The target is a Na+-translocating membrane potential-generating system MpsC domain-containing protein from a Tissierellia bacterium.

Target sequence: MKRREREKYKARKIIDELTGYLLRNNIKKLSIYLEIEEDRINISLWGQLTCTIPDLEDVIKLMNAKRVPEMEEYYEHLLGSGINANDMNLLGAMVDEASYELKEDRLEVRVTRFI

Starting nanobody, numbered sequentially along the chain: QVQLVESGGGLVQAGDSLRLSCAASGRISRLAIMGWFRQALGKEREFVAVITGSDGSTYYTDSVKGRFTISRDNAKNTVYLQMNSLKPEDTAVYYCARLLSFYYRNGNSPISVLYWGQGTQVTVSS

Modelled complex:
Amino acid sequence: MKRREREKYKARKIIDELTGYLLRNNIKKLSIYLEIEEDRINISLWGQLTCTIPDLEDVIKLMNAKRVPEMEEYYEHLLGSGINANDMNLLGAMVDEASYELKEDRLEVRVTRFI
Amino acid sequence: QVQLVESGGGLVQAGDSLRLSCAASGRISRLAIMGWFRQALGKEREFVAVITGSDGSTYYTDSVKGRFTISRDNAKNTVYLQMNSLKPEDTAVYYCARLLSFYYRNGNSPISVLYWGQGTQVTVSS
Repeated sequence: MKRREREKYKARKIIDELTGYLLRNNIKKLSIYLEIEEDRINISLWGQLTCTIPDLEDVIKLMNAKRVPEMEEYYEHLLGSGINANDMNLLGAMVDEASYELKEDRLEVRVTRFI
Repeated sequence: QVQLVESGGGLVQAGDSLRLSCAASGRISRLAIMGWFRQALGKEREFVAVITGSDGSTYYTDSVKGRFTISRDNAKNTVYLQMNSLKPEDTAVYYCARLLSFYYRNGNSPISVLYWGQGTQVTVSS
């Protein structure tokens, strides 16, 4: 698989994990924006909070942790095997930067992966 | 990992202008939420301005509205704070920051900072 196609695959997996996380926390009216550039992948998700998400800060902090190549390789192989894990560590292994904004009940999560 | 370095501070007179710069070492997201804070002697660090990543929306503390402008040059990985009509009460160490979060509700919610810069002194004499 070409490097560009592998990065598109990773983008879809990041979206899947973030979407799963937000939906498990009862987000309503979810919107997703994906932008793939030569040197980065940008993903924004926004939706309506119905309740406080207790671990949101920690999940966002995890995504800002320095990526570990061995863990990225592990999760890449795991995804190829068809194992479905709701594992926030996938996000830490594949994402470089994350932040969120909260305006009343509107949540927006932004993540970036550098290629 | 990423380091933020402020520059452009100095001693000026009331009514003068200054432009602060904050350069990021390494790659930083164009969607990064960037902000300026300041800390006057004997006071707690306070929010001054923020620029959001995707649409470039800006927000300011009331005491600087109309006088200060935050902007971003993504090609240079640099955030600026243009400070016009400076007053003695603007005297402080100014810090650039990469924010983890920004919360718009009534302005009282906590702002989480991921990285702080080292600070640059701005002194405004009367």

Nothing here is measured in a lab: the structures and the outcomes are all computed predictions.

What happens with Ser29Arg, in the nanobody's CDR1 loop? The design ranks worse, so the starting sequence remains the template. The serine sits against the target's Glu97 and Thr112, hydrogen bonding to the first through its backbone and also bonding to the second. The arginine has no reliably predicted placement, though a long side chain may simply not fit here.

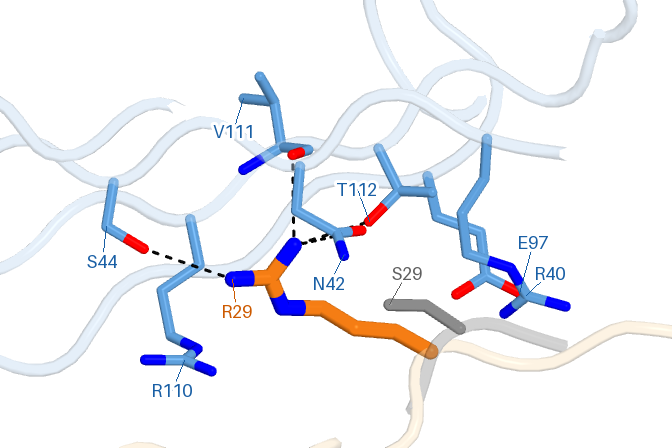
Ser29Arg near the target's Glu97 and Thr112, with the old side chain in gray, the new one in orange and target residues in blue. In every panel, a dashed line is a polar contact in that particular model; the discussion ignores those that don't recur across predictions.

How does Phe102Tyr in CDR3 fare? It ranks about the same and is not kept. Either residue pairs its backbone with those of the target's Tyr100 and Leu102, along a strand. These bonds do not involve the ring, which probably explains why an added hydroxyl matters little.

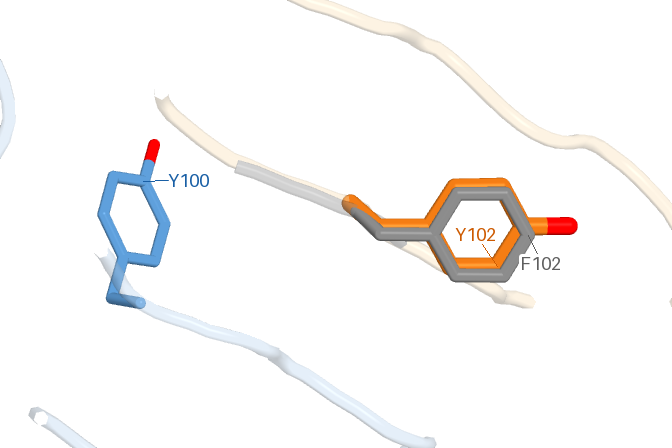
Phe102Tyr beside the target's Tyr100.

What does Thr52Ser do in CDR2? This design is expected to be a stronger binder and becomes the template. Threonine rests against the target's Glu101, whereas serine hydrogen bonds to it. The nanobody's Gly53 adds a backbone bond to the same glutamate, and its Leu31 and Ser54 gain contacts with the target's Arg110. Losing a methyl group may let the loop settle closer.

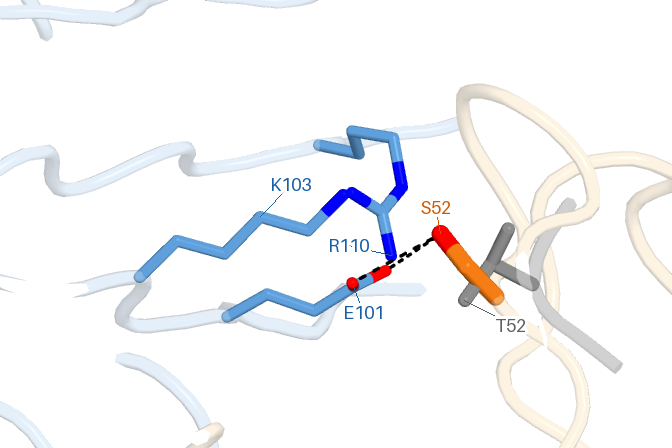
Ser replaces Thr52 near the target's Glu101, Lys103 and Arg110.

And Leu31Val, in CDR1? The ranking holds steady, and leucine stays. Leucine lies against the target's Asn42 and Arg110, with a backbone hydrogen bond to the latter. The shorter valine keeps only the packing against Arg110, a loss that appears to cost little.

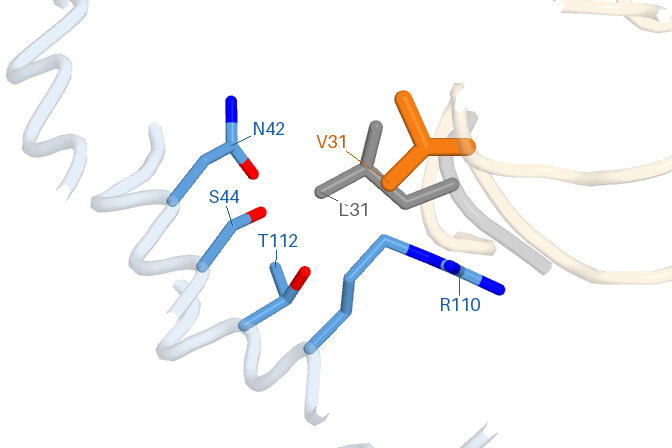
Leu31Val with the target's Asn42 and Arg110.

What is the effect of Ser101Tyr in CDR3? A weaker binder is expected, and the change is dropped. Serine tucks against the target's Tyr100. Tyrosine keeps that contact and reaches Glu57 on the target's helix, but the nanobody's neighboring Leu100 loses its own packing with Tyr100. The ring may crowd the space between helix and strand.

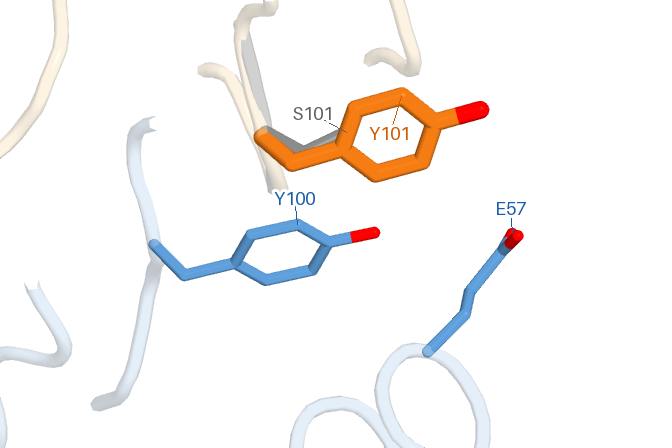
Ser101Tyr alongside the target's Glu57 and Tyr100.

Where does Arg30Asn, in CDR1, leave the design? It ranks level with the template, which keeps its arginine. Arg30 forms salt bridges with the target's Glu35 and Glu37, but also lies near the like-charged Arg40. Asparagine gives up both the attraction and the repulsion and hydrogen bonds to the target's Asn42, in what seems an even trade.

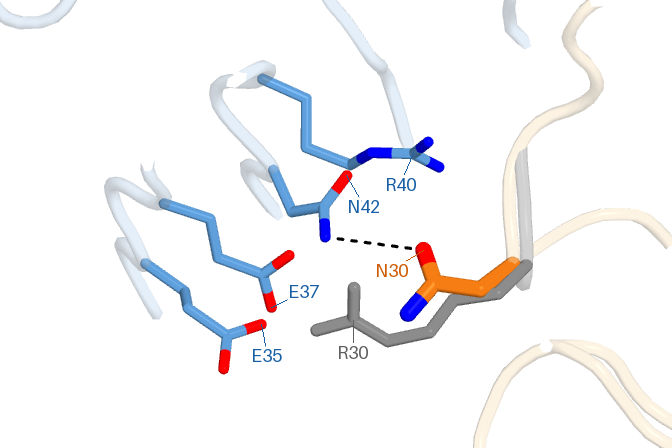
Arg30Asn among the target's Glu35, Glu37, Arg40 and Asn42.

How about Arg27Pro, earlier in the same loop? The design ranks worse, so Arg27 stays. The arginine lies against the target's Phe114 and hydrogen bonds to the backbone of Asp39. Proline preserves the Phe114 contact but cannot donate that bond, and the link from the nanobody's Gly53 to the target's Glu101 also disappears. Proline's rigid backbone could contribute too.

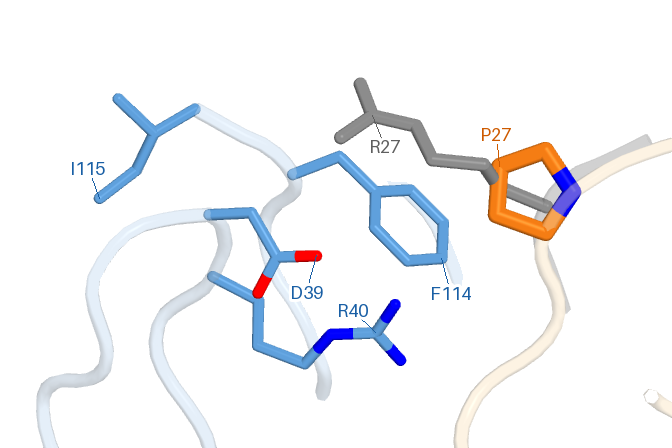
Arg27Pro near the target's Asp39 and Phe114.

What comes of Leu31Phe in CDR1? It ranks better and joins Ser52 in the template. Phenylalanine meets the same target residues as leucine, Asn42 and Arg110, although the backbone bond to Arg110 goes, as does the salt bridge from the nanobody's Arg30 to the target's Glu37. The contacts alone do not explain the gain. A broad, flat ring may cover this strand surface better than either leucine or valine.

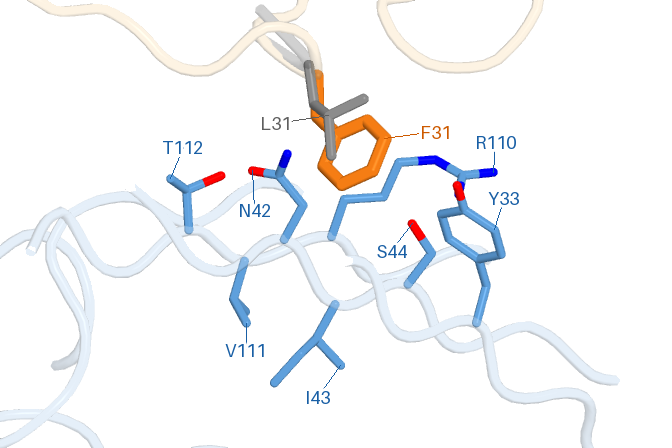
Leu31Phe with the target's Tyr33, Asn42, Ser44 and Arg110.

What follows from Arg30Asp, next door? The result is expected to bind more weakly and is set aside. Arginine's salt bridge to the target's Glu35 gives way to one between aspartate and Arg40, plus a hydrogen bond to Asn42. However, the new negative charge sits close to the target's Glu37. Since neutral asparagine was tolerated, that repulsion is a likelier culprit than the loss of arginine.

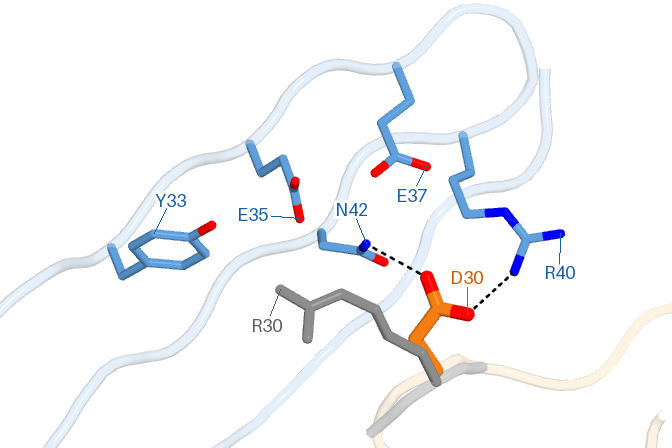
Arg30Asp amid the target's Glu35, Glu37, Arg40 and Asn42.

How does the design respond to Tyr103Ile in CDR3? Its rank barely moves, and the template is unchanged. Tyrosine leans on the target's Leu102, while isoleucine touches both Leu102 and Tyr100. Elsewhere, the nanobody's Ser29 loses its packing with the target's Glu97. Either an aromatic or a branched hydrophobic side chain seems to suit this spot.

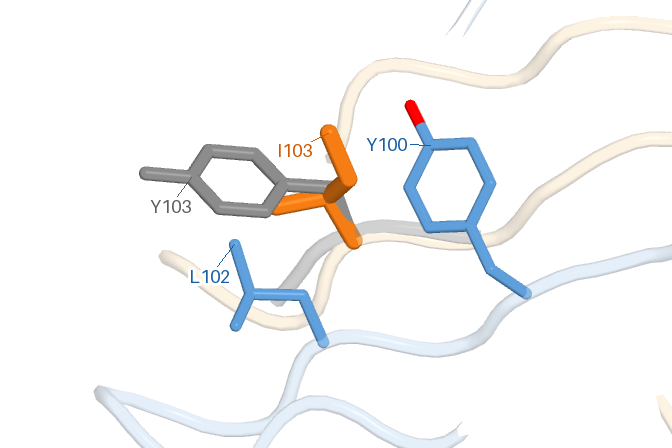
Tyr103Ile beside the target's Tyr100 and Leu102.

What about Ser54Gly in CDR2? The prediction is for a stronger binder, and glycine is carried forward. Serine hydrogen bonds to the target's Glu108 and touches Arg110, whereas glycine only grazes Glu101 and Arg110. Meanwhile, the nanobody's Phe31 extends its contacts to the target's Ile43 and Ser44. The benefit may be indirect, with extra room or backbone freedom helping that ring to settle.

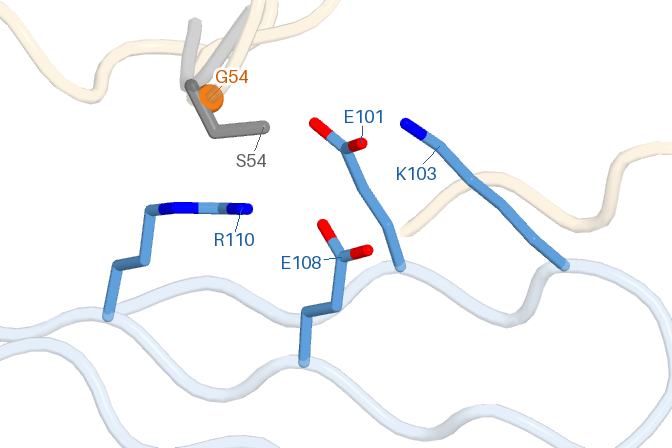
Ser54Gly near the target's Glu101, Glu108 and Arg110.

What does Arg27Glu do in CDR1? It ranks far worse and is discarded. In this template, arginine has a salt bridge and a hydrogen bond to the target's Asp39, and rests on Phe114. Glutamate loses all of these and puts a negative charge beside Asp39. Its new salt bridge to the target's Arg40 apparently cannot compensate.

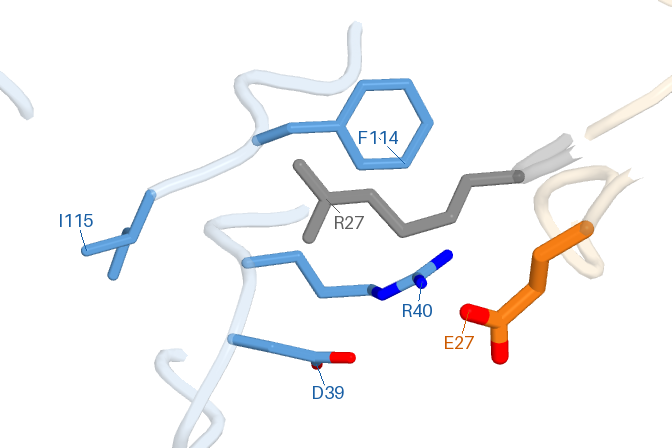
Arg27Glu with the target's Asp39, Arg40 and Phe114.

How does Leu114Gln in CDR3 compare? The ranking shows no real difference, so leucine remains. Both side chains lie against Asn64 on the target's helix. The nanobody's Arg98 gains hydrogen bonds to the target's Asn64 and Ala98, while its Leu100 loses touch with Glu57. This position does not appear to need a hydrophobic residue.

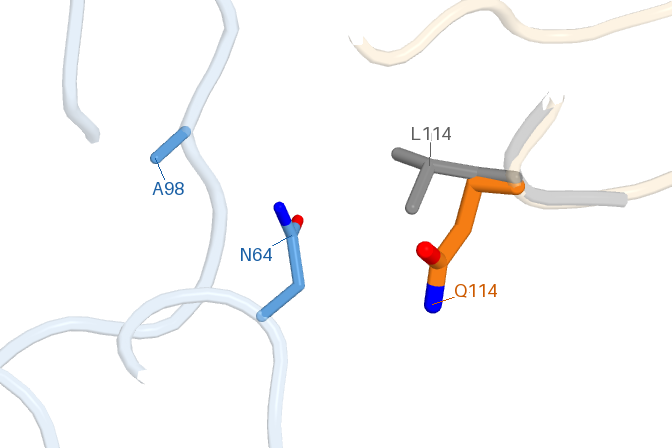
Leu114Gln near the target's Asn64 and Ala98.

And Leu100Lys, also in CDR3? A much weaker binder is expected, and the template keeps leucine. Leu100 nestles against Glu57, Ile60 and Lys61 on the target's helix while its backbone pairs with the target's Tyr100. Lysine retains that pairing and the Ile60 contact, and forms a salt bridge with Glu57. But the Lys61 contact goes, and the nanobody's Ser112 loses its hydrogen bond to Glu57. A charged group is probably a poor substitute for leucine's snug hydrophobic fit.

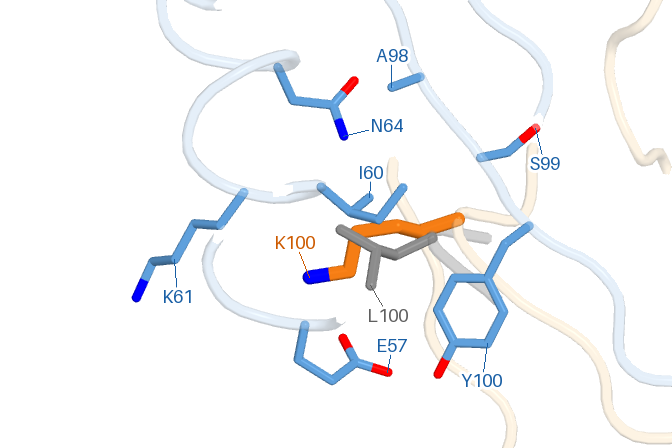
Leu100Lys with the target's Glu57, Ile60, Lys61 and Tyr100.

What is the effect of Ser57Glu in CDR2? The two designs rank alike, and serine stays. It only brushes the target's Lys103, whereas glutamate forms a salt bridge with it. Charge pairs at the rim of an interface compete with water, which may be why this one adds nothing evident.

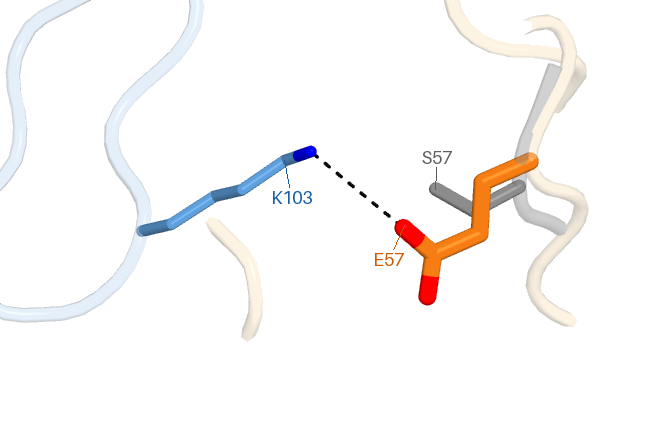
Ser57Glu beside the target's Lys103.

What happens with Arg27Thr in CDR1? The design ranks far worse, leaving arginine in place. Threonine loses the bonds to the target's Asp39 and hardly reaches Arg40, Glu97 or Phe114. New contacts with the target's Tyr33, from the nanobody's Arg30 and Phe31, do not rescue it. Threonine is neutral, so charge repulsion cannot be the whole story here. All three replacements lose the Asp39 bonding, and proline, the least damaging, is the only one that stays against Phe114.

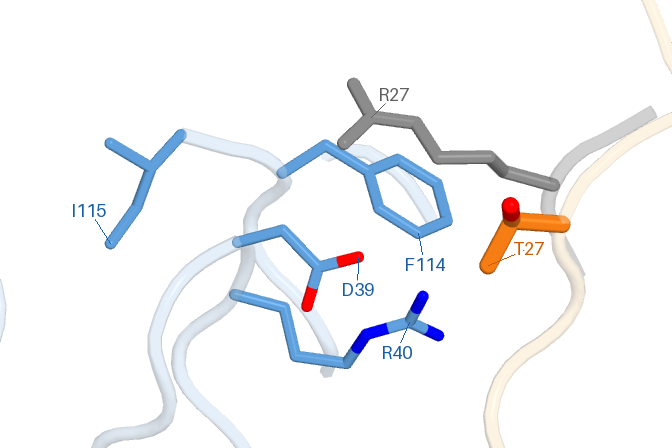
Arg27Thr near the target's Asp39, Arg40 and Phe114.

How does Arg98Leu fare, at the start of CDR3? It is expected to be a weaker binder and is not adopted. Arginine forms a salt bridge with the target's Glu97, while leucine finds no consistent partner. The nanobody's Tyr103 also loses its hold on the target's Tyr100, though Tyr104 gains backbone pairing with the target's Glu104. The missing charge pair is the simplest explanation.

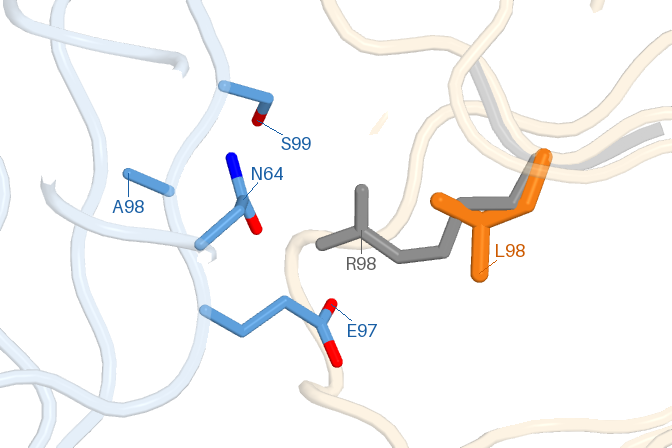
Arg98Leu near the target's Asn64 and Glu97.

What does the CDR3 pair Tyr103Ile/Pro110Arg do? This step ranks better, and both changes are kept. Isoleucine preserves tyrosine's packing against the target's Tyr100 and Leu102 but drops its hydrogen bond to Tyr100. Neither proline nor arginine at nanobody position 110 makes lasting contact with the target. Elsewhere, the nanobody's Ser52 and Tyr59 gain hydrogen bonds to the target's Lys103, while Phe31 lets go of Ile43 and Ser44. Tyr103Ile alone made no difference on an earlier template and Pro110Arg is never tried alone, so the credit belongs to the pair, perhaps through a shift in loop shape.

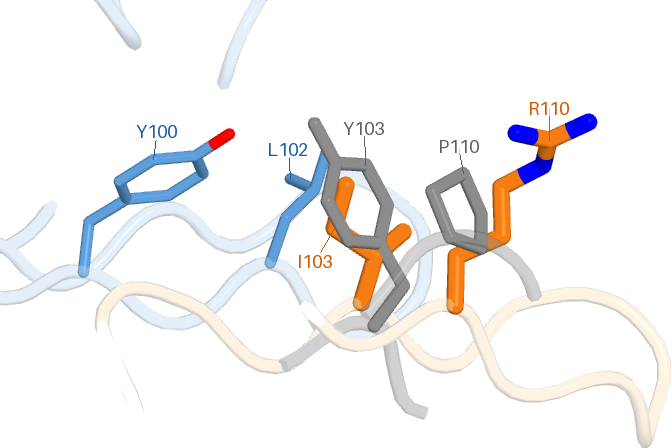
Tyr103Ile/Pro110Arg, with the target's Tyr100 and Leu102 drawn.

The best design overall carries Leu31Phe/Thr52Ser/Ser54Gly/Tyr103Ile/Pro110Arg. It ranks far better than the start, and its interface is predicted with confidence.

Final sequence: QVQLVESGGGLVQAGDSLRLSCAASGRISRFAIMGWFRQALGKEREFVAVISGGDGSTYYTDSVKGRFTISRDNAKNTVYLQMNSLKPEDTAVYYCARLLSFIYRNGNSRISVLYWGQGTQVTVSS

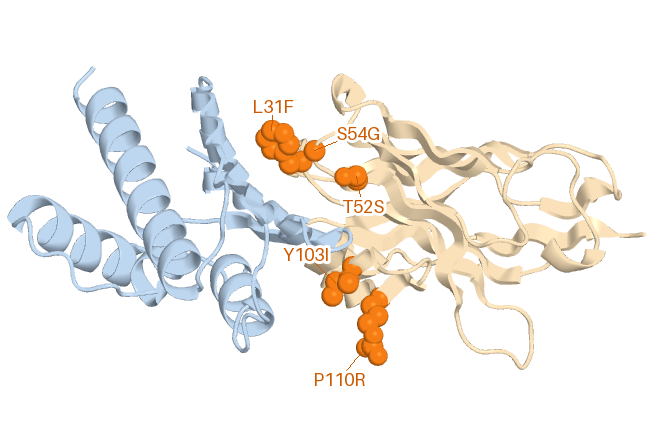
The whole final complex, with the target in pale blue, the nanobody in pale orange and side chains that differ from the start as orange spheres.

The predictions favor a binder whose CDR3 backbone pairs with the target from Tyr100 to Glu104, with leucine at nanobody position 100 fitted against the helix at Ile60. Two nanobody arginines appear important: Arg27, reaching the target's Phe114 and the nearby loops, and Arg98, paired with Glu97. Position 31 does best with an aromatic ring over the target's Asn42 and Arg110, and CDR2 with a small Ser52 and Gly54 near Glu101. Nanobody positions 57, 102, 103 and 114 tolerate the alternatives tried.

The same predictions argue against bulky side chains at nanobody positions 29 and 101, negative charge at 27 or 30, and lysine at 100. A new salt bridge is not enough on its own: the modelled designs fare better when small residues leave room and existing hydrophobic and charged anchors stay in place.